Mutating a minibinder against a RapZ C-terminal domain-containing protein

The starting design is a 94-residue minibinder modelled against a RapZ C-terminal domain-containing protein from Bacteroidota, whose sequence here may be just one domain. All structures and binding effects below come from computation and are not experimental results.

Target: MGEVFVFDCRGILNPGREEIYKTKTGKDIEVIQYLESKTKMPEFLRHVFDVVDTQVEDFLQRGFEDMMISFGCTGGQHRSVYAAERTAAHLRDKYGIEHIDVLHMEQSPHDRNRSFGGQL

Starting design: GFADALSDSRRRRILIFDLGGVFTDEVMDRFVQIIARWLRRNGVDDVRYERRGDFWVIPPEGGDRRSFSFDEFQELVDELRDLLEEVRREARRR

Predicted structure:
């Protein structure tokens, strides 16, 4: 087993405080744009990627091993959803890793199957 | 072929969990403890965890490197869901 990470997204401004985002999730482009332009999420994810990329590179060099990365927050529909999807996209794009499973523990089956950002 | 066997896809599996919106320091610790106990129960020795600022990490200390079956991961997922349900009930109580 490689390293297991549990990241705390509570420090990022909560889109759920705005009525217009309450019916949306971190997969919806409006929430994504808000998190990327109006919050510290880009800085937080740069930190996440710096930590995670080192372990992923070691993981790819060593072979037989599993790795786990978790996110959580205090709203459940926006920040942790977005962070999980963006991290998966980052690892796929940078390292070409095909076997990445993203599990949204609080989303409905229908929401789990929705595309991240519609433009990704 | 032989090259295909050497590139067993299970050797490079990454799982990303969105644990949802129930985080407090106590709940975060409970999630980490469930993961640590699951690792110990499944043969990972010397499991410990530590906080590094805005995240917890369970380093791969010593011993055997291990890949887990789908059934073993499903056990973890089920326990995490059970905790989420328990924490939501606690949060609704006054």
């Amino acid at each position: 087993m490689g390293e297991v990470f549990v990241f705390d997204c509570r420090g990022i401004l909560n889109p759920g405080r705005e009525e217009i985002y309450k019916t949306k999730t971190g997969k919806d482009i409006e929430v994504i744009q808000y998190l990327e332009s109006k919050t510290k999420m880009p800085e937080f994810l740069r930190h996440v990627f710096d930590v995670v990329d080192t372990q992923v590179e070691d993981f790819l060099q060593r072979g037989f091993e599993d790795m786990m990365i978790s996110f959580g927050c205090t709203g459940g529909q926006h920040r942790s959803v977005y962070a999980a999807e963006r991290t998966a996209a980052h690892l796929r794009d940078k390292y070409g890793i095909e076997h990445i499973d993203v599990l949204h523990m609080e989303q409905s089956p229908h929401d789990r199957n929705r595309s991240f950002g519609g433009q990704l | 072929g032989f090259a295909d066997a050497l590139s067993d896809s299970r050797r490079r599996r990454i799982l990303i969990f969105d644990l949802g919106g129930v985080f407090t320091d106590e709940v975060m610790d409970r999630f980490v403890q469930i993961i640590a106990r699951w690792l110990r129960r499944n043969g990972v020795d010397d499991v410990r965890y530590e906080r590094r600022g805005d995240f917890w990490v369970i380093p791969p200390e010593g011993g055997d490197r291990r890949s887990f079956s789908f059934d073993e991961f499903q056990e973890l997922v089920d326990e995490l869901r059970d905790l989420l349900e328990e924490v939501r009930r606690e949060a609704r109580r006054r």

The binder's first strand, Arg13 to Asp18, pairs through its backbone with the target's Met67 to Phe71 on one side and Asp101 to Met105 on the other. The following loop lays Phe23 against the target's Val6, Asp8, Arg10 and Cys73. The binder's third strand runs along the target's N-terminal strand, and its second helix covers the target's Met68, Leu103, Met105 and Glu106.

1. The first candidate changes arginine 81 to glutamine in the binder's second helix, where the arginine only grazes the target's Met105. Predicted binding is essentially unchanged, so the starting design remains the running best. Gln81 and the neighboring Leu80 both settle against Met105, but that extra packing brings no evident benefit.

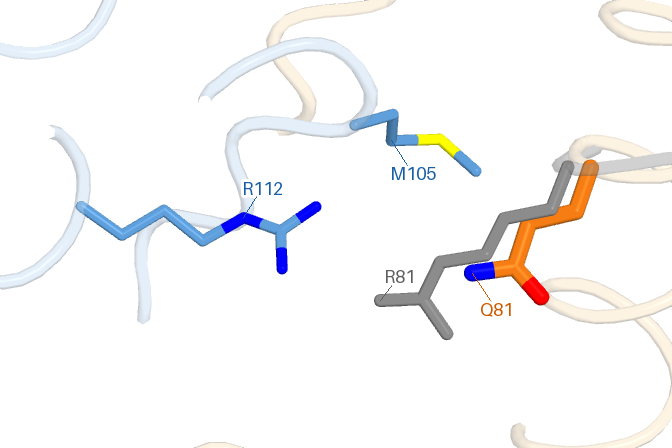
Arginine 81 to glutamine near the target's Met105 and Arg112, with the old side chain gray, the new one orange and target residues blue. Here and below, any dashes link polar atoms that lie close in one sampled model; the text counts only contacts that most of the models share.

2. In the third strand, the candidate changes proline 59 to arginine. The proline makes only slight contact with the target's Glu3. The predicted effect is positive, and this becomes the running best. Arg59 lies against Glu3 and forms a salt bridge with it, so charge pairing is the likely reason. Removing a proline, which has no backbone NH and fits strands poorly, may also help.

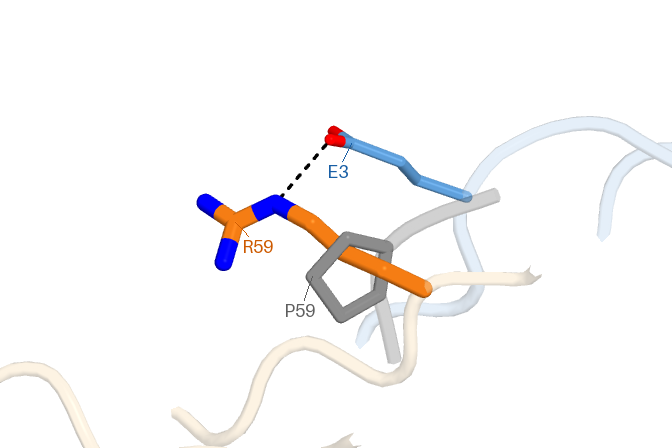
Proline 59 to arginine, shown with the target's Glu3.

3. Next is phenylalanine 68 to tyrosine, in a binder loop. The phenylalanine rests on the target's Met1 and Asp66 and makes a backbone hydrogen bond to Asp66. The mutation is predicted to improve binding and joins Arg59 in the running best. Tyr68 keeps the same contacts, while the binder's Phe17, Leu19 and Leu80 gain contact with the target's Met105 and Val77 loses it. A hydroxyl may suit this partly polar spot, but the contacts do not clearly explain the gain.

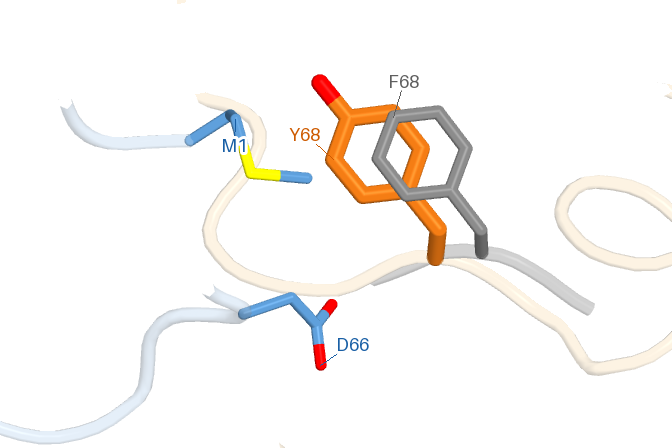
Phenylalanine 68 to tyrosine beside the target's Met1 and Asp66.

4. This candidate changes aspartate 54 to asparagine, just before the third strand. The aspartate pairs its backbone with the target's Asp8, touches Phe44 and hydrogen bonds to His47. The computed effect is neutral, and the mutation is not kept. Asn54 loses the His47 bond but retains the rest, suggesting that neither this bond nor the negative charge matters much.

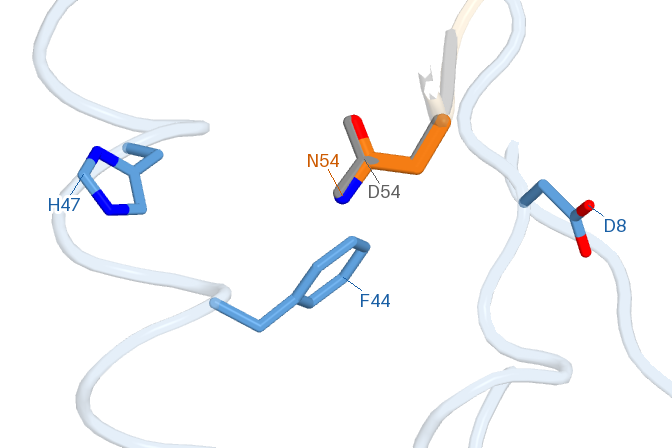
Aspartate 54 to asparagine among the target's Asp8, Phe44 and His47.

5. Back in the second helix, the mutation is arginine 81 to histidine, replacing a side chain that just brushes the target's Met105. Predicted binding holds level, and the running best stands. His81 is equally peripheral. The binder's Phe17, Leu19 and Leu80 lose their Met105 contacts at no apparent cost, which argues against using those contacts to explain candidate 3.

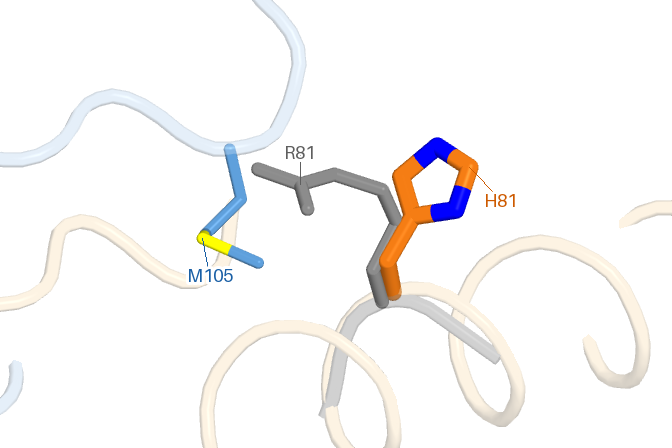
Arginine 81 to histidine near the target's Met105.

6. Just before the first strand, the candidate changes arginine 12 to glutamate. The arginine sits against the target's Leu60 and Gly63 and hydrogen bonds to the Leu60 backbone. The charge reversal makes no real difference to predicted binding and is set aside. Glu12 lies against the target's Phe64 and Glu65 instead, so this loop position can probably adapt to quite different side chains.

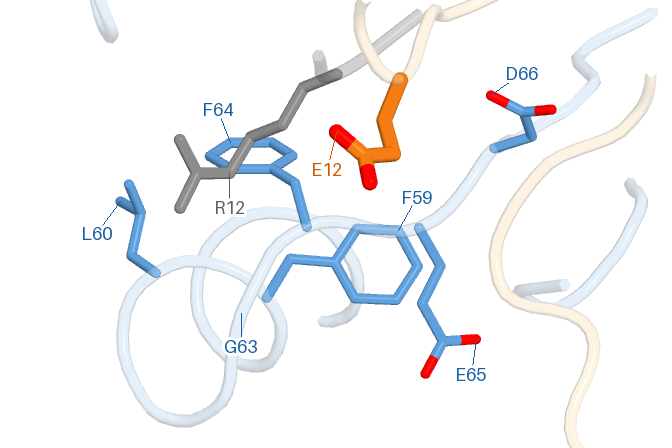
Arginine 12 to glutamate along the target's Phe59, Leu60 and Gly63 to Asp66.

7. This candidate combines isoleucine 16 to valine, phenylalanine 17 to lysine and phenylalanine 23 to methionine. Ile16 fills a pocket lined by the target's Phe71, Ala84, Thr87, Ala88, Ile100 and Val102. Phe17 covers the target's Met68, Ser70, Leu103 and Met105, while Phe23 spans Val6, Asp8, Arg10 and Phe71 to Cys73. The predicted effect is strongly negative, and none is kept. Val16 no longer reaches Thr87, Ala88 or Ile100, Lys17 loses Leu103 and Met105, and Met23 loses Val6, Asp8 and Phe71. A charge on a largely nonpolar patch and the loss of a broad ring are both plausible causes, but this candidate cannot separate the mutations.

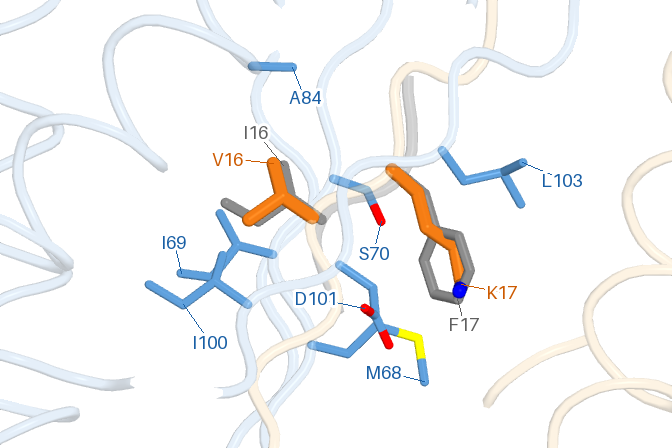
Isoleucine 16 to valine and phenylalanine 17 to lysine, with target residues including Met68, Ser70, Ala84, Ile100 and Leu103.

8. The mutations here are threonine 24 to glutamate, tyrosine 68 to asparagine and leucine 84 to arginine. Thr24 skims the target's Arg10, Tyr68 rests on Met1 and Asp66, and Leu84 lies on Met105 and Glu106. The combination is computed to be highly unfavorable and is dropped. Asn68 keeps the backbone bond to Asp66 but loses the ring's packing. Glu24 and Arg84 contact what their predecessors did, and neither forms a salt bridge with the opposite charge nearby. The missing ring may contribute, though no mutation is isolated.

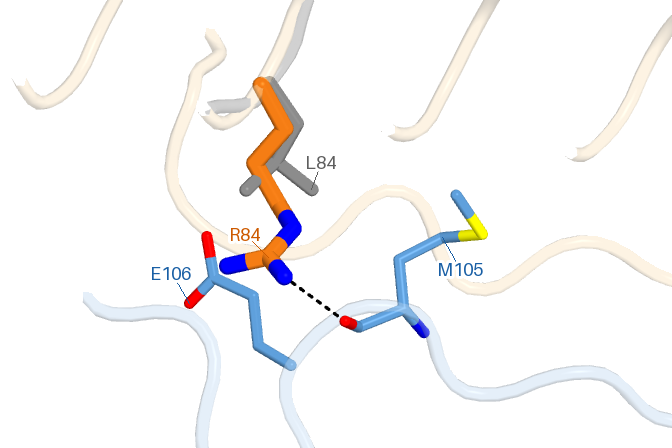
Leucine 84 to arginine beside the target's Met105 and Glu106.

9. The next candidate changes tyrosine 68 to tryptophan, replacing the ring that sits on the target's Met1 and Asp66. This is predicted to impair binding, so tyrosine stays. Trp68 keeps those contacts and also reaches the target's Met68, so the local contacts do not account for the loss. The larger ring may fit less comfortably in a site that takes phenylalanine and prefers tyrosine.

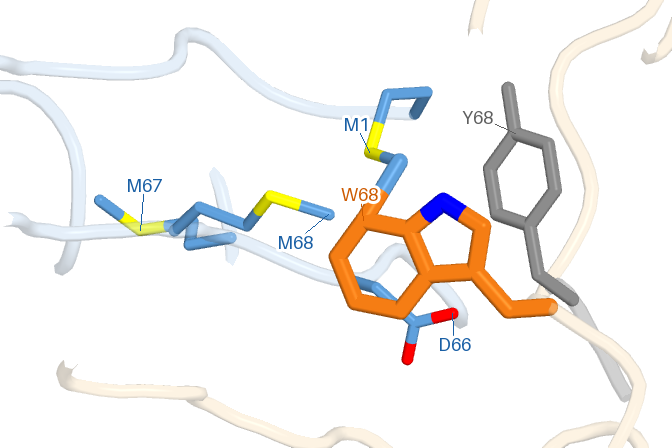
Tyrosine 68 to tryptophan, with the target's Met1, Asp66, Met67 and Met68.

10. This candidate joins phenylalanine 23 to methionine, aspartate 54 to asparagine and tryptophan 56 to glutamine. Phe23 spreads from the target's Val6 and Asp8 across to Cys73, Asp54 meets Asp8, Phe44 and His47, and Trp56 pairs its backbone with Val6. The predicted effect is negative by a wide margin, and the running best is retained. Met23 again loses Val6, Asp8 and Phe71, Asn54 loses His47, and Gln56 keeps its backbone bond. Asn54 is neutral alone, so suspicion falls on the aromatic replacements. Met23 is shared with candidate 7, but Trp56 could also be supporting the binder's own fold.

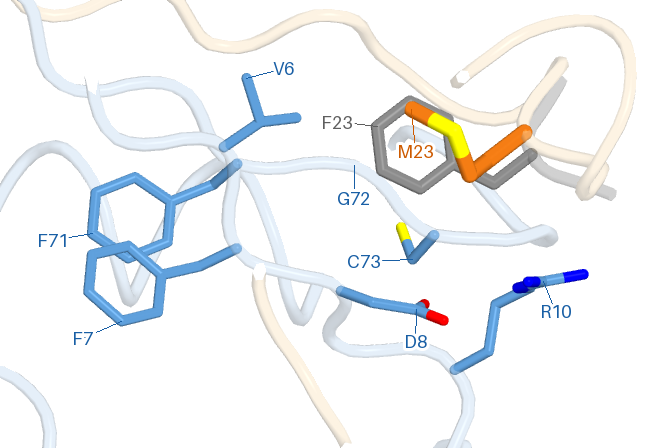
Phenylalanine 23 to methionine, with the target's Val6 to Asp8, Arg10 and Phe71 to Cys73.

11. Here the binder takes arginine 10 to aspartate, aspartate 54 to asparagine and valine 57 to threonine. Its Arg10 has no lasting target contact, Asp54 meets the target's Asp8, Phe44 and His47, and Val57 lies on Glu3 and Phe5. The set is predicted to impair binding severely and is not carried forward. Asp10 remains out of contact, Asn54 keeps the His47 bond but loses Phe44, and Thr57 touches the same residues as valine. These small shifts do not explain so large a drop. A hydroxyl against Phe5 or a longer-range effect of the charge reversal are possibilities.

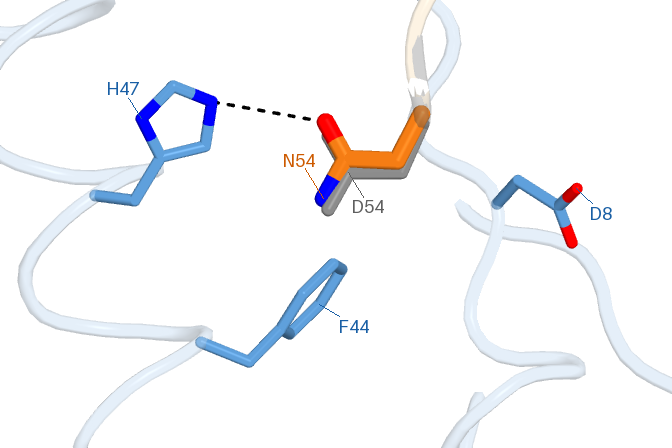
Aspartate 54 to asparagine, drawn with the target's Asp8, Phe44 and His47.

12. The candidate combines arginine 12 to glycine, isoleucine 16 to valine and phenylalanine 17 to leucine. Arg12 touches the target's Leu60 and Gly63, Ile16 fills the pocket by Phe71 and Ala84, and Phe17 covers Met68, Ser70, Leu103 and Met105. The net computed effect is negligible, and the running best is unchanged. Gly12 hardly meets the target, Val16 reaches less of its pocket, and Leu17 keeps all but Met105. The strand pairing survives, and smaller nonpolar residues seem acceptable. That makes Val16 a less likely cause of the drop in candidate 7.

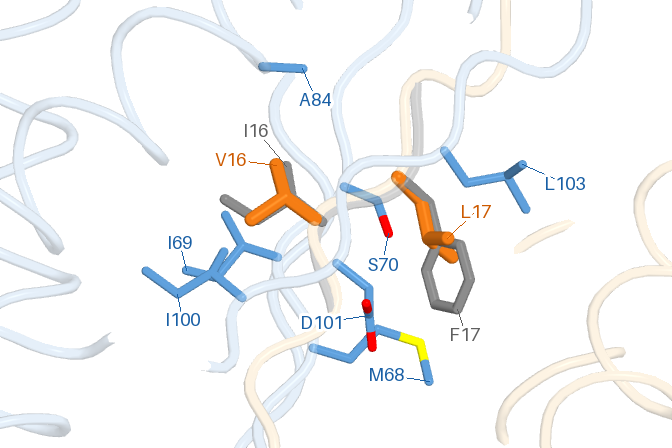
Isoleucine 16 to valine and phenylalanine 17 to leucine, with target residues including Met68, Ser70, Ala84, Ile100 and Leu103.

13. Earlier in the same strand comes isoleucine 14 to serine. The isoleucine nestles among the target's Met67, Leu91, Ile97 and Ile100, with backbone bonds to His99 and Asp101. The mutation is computed to be unfavorable and is discarded. Ser14 preserves the backbone bonds but loses Leu91 and Ile97. A small polar side chain probably leaves this hydrophobic pocket underfilled.

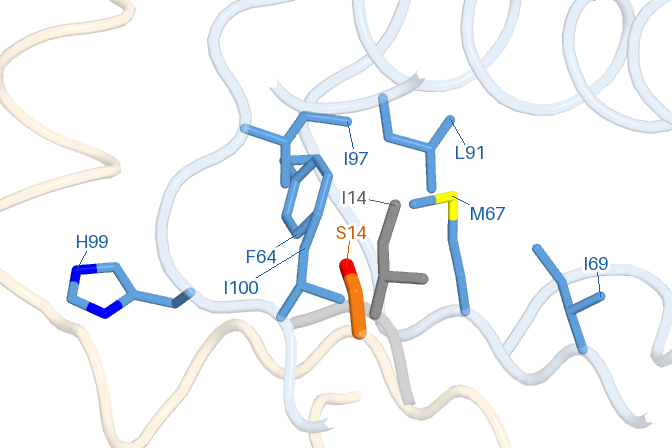
Isoleucine 14 to serine, with target residues including Met67, Leu91, Ile97 and Ile100.

14. In the second helix, the candidate changes leucine 76 to serine, where the leucine leans on the target's Met68. The predicted effect is negative, so leucine stays. Ser76 makes no consistent target contact, and the binder's Leu15 also loses Met68. The likely cost is reduced nonpolar cover over that methionine, perhaps along with a less stable helix.

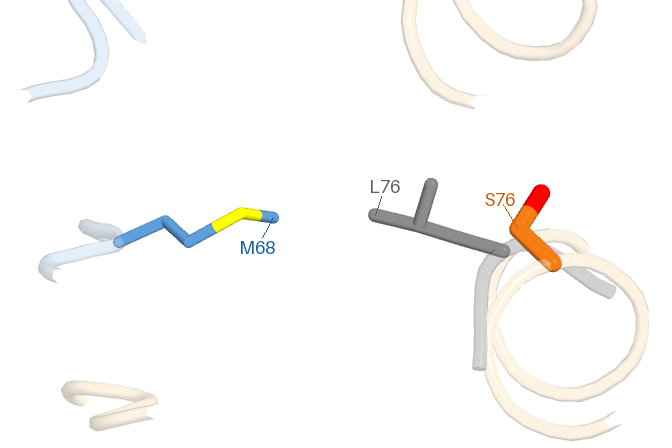
Leucine 76 to serine beside the target's Met68.

15. This candidate brings together isoleucine 16 to valine, phenylalanine 17 to valine and valine 77 to leucine. Ile16 occupies the pocket by the target's Phe71 and Ala84, Phe17 covers Met68, Ser70, Leu103 and Met105, and Val77 only just reaches Leu103 and Met105. The combination is predicted to improve binding and becomes the running best. Val16 retains Phe71 and Ala84, Val17 retains all but Ser70, and Leu77 now sits firmly on Leu103 and Met105. Valine suits a strand, and a smaller residue at 17 may make room for the longer leucine, but the credit belongs to the set.

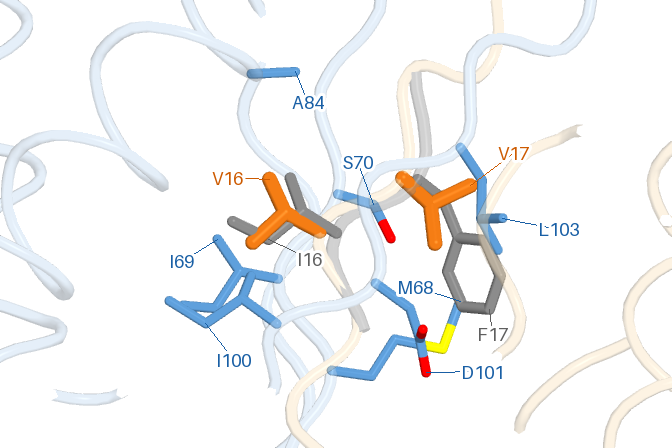
Isoleucine 16 to valine and phenylalanine 17 to valine, with target residues including Met68, Ala84, Leu103 and Ser70.

16. On this background, the candidate changes aspartate 54 to asparagine, where the aspartate still meets the target's Asp8, Phe44 and His47. Predicted binding stays about the same, and aspartate is retained. As in candidate 4, Asn54 gives up only the His47 hydrogen bond, which again appears dispensable.

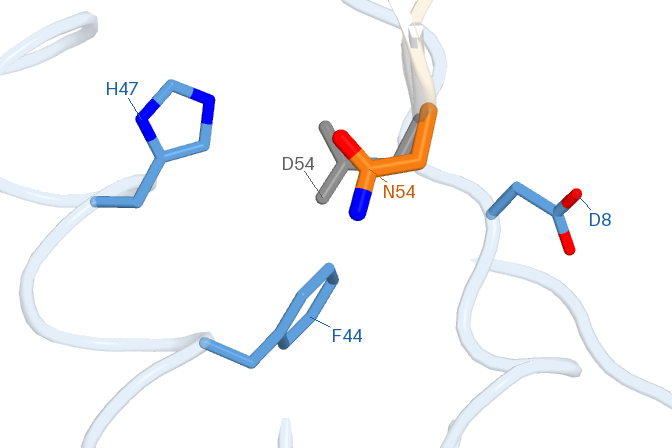
Aspartate 54 to asparagine next to the target's Asp8, Phe44 and His47.

The best design overall is candidate 15, carrying Val16, Val17, Arg59, Tyr68 and Leu77. It is predicted to bind far better than the starting design, and its interface is modelled with confidence.

Final design: GFADALSDSRRRRILVVDLGGVFTDEVMDRFVQIIARWLRRNGVDDVRYERRGDFWVIRPEGGDRRSYSFDEFQELLDELRDLLEEVRREARRR

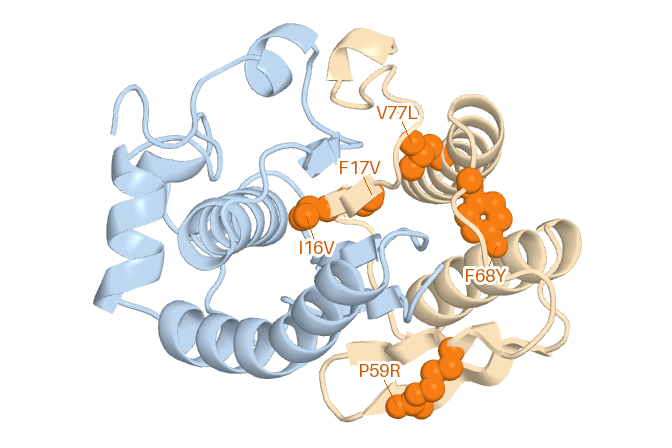
The whole final complex, with the target pale blue, the binder pale orange and side chains that differ from the start as orange spheres.

For this target, the predictions favor a binder that pairs a strand between the Met67 to Phe71 and Asp101 to Met105 segments and lines it with nonpolar side chains. Binder position 14 needs hydrophobic bulk, while valines suffice at 16 and 17 alongside Leu77 over the target's Leu103 and Met105. Leucine at 76 is favored for covering the target's Met68. Near the target's N-terminus, the preferences are arginine at 59 opposite Glu3 and tyrosine at 68 against Met1 and Asp66. Phe23 is worth keeping, although that evidence comes only from combinations.

Binder positions 12 and 81 tolerate the replacements tried, and 54 accepts aspartate or asparagine. The predictions disfavor serine at 14 or 76 and tryptophan at 68. With less certainty about the individual culprits, they also warn against lysine at 17, methionine at 23, and polar replacements for Trp56, Val57, Tyr68 or Leu84.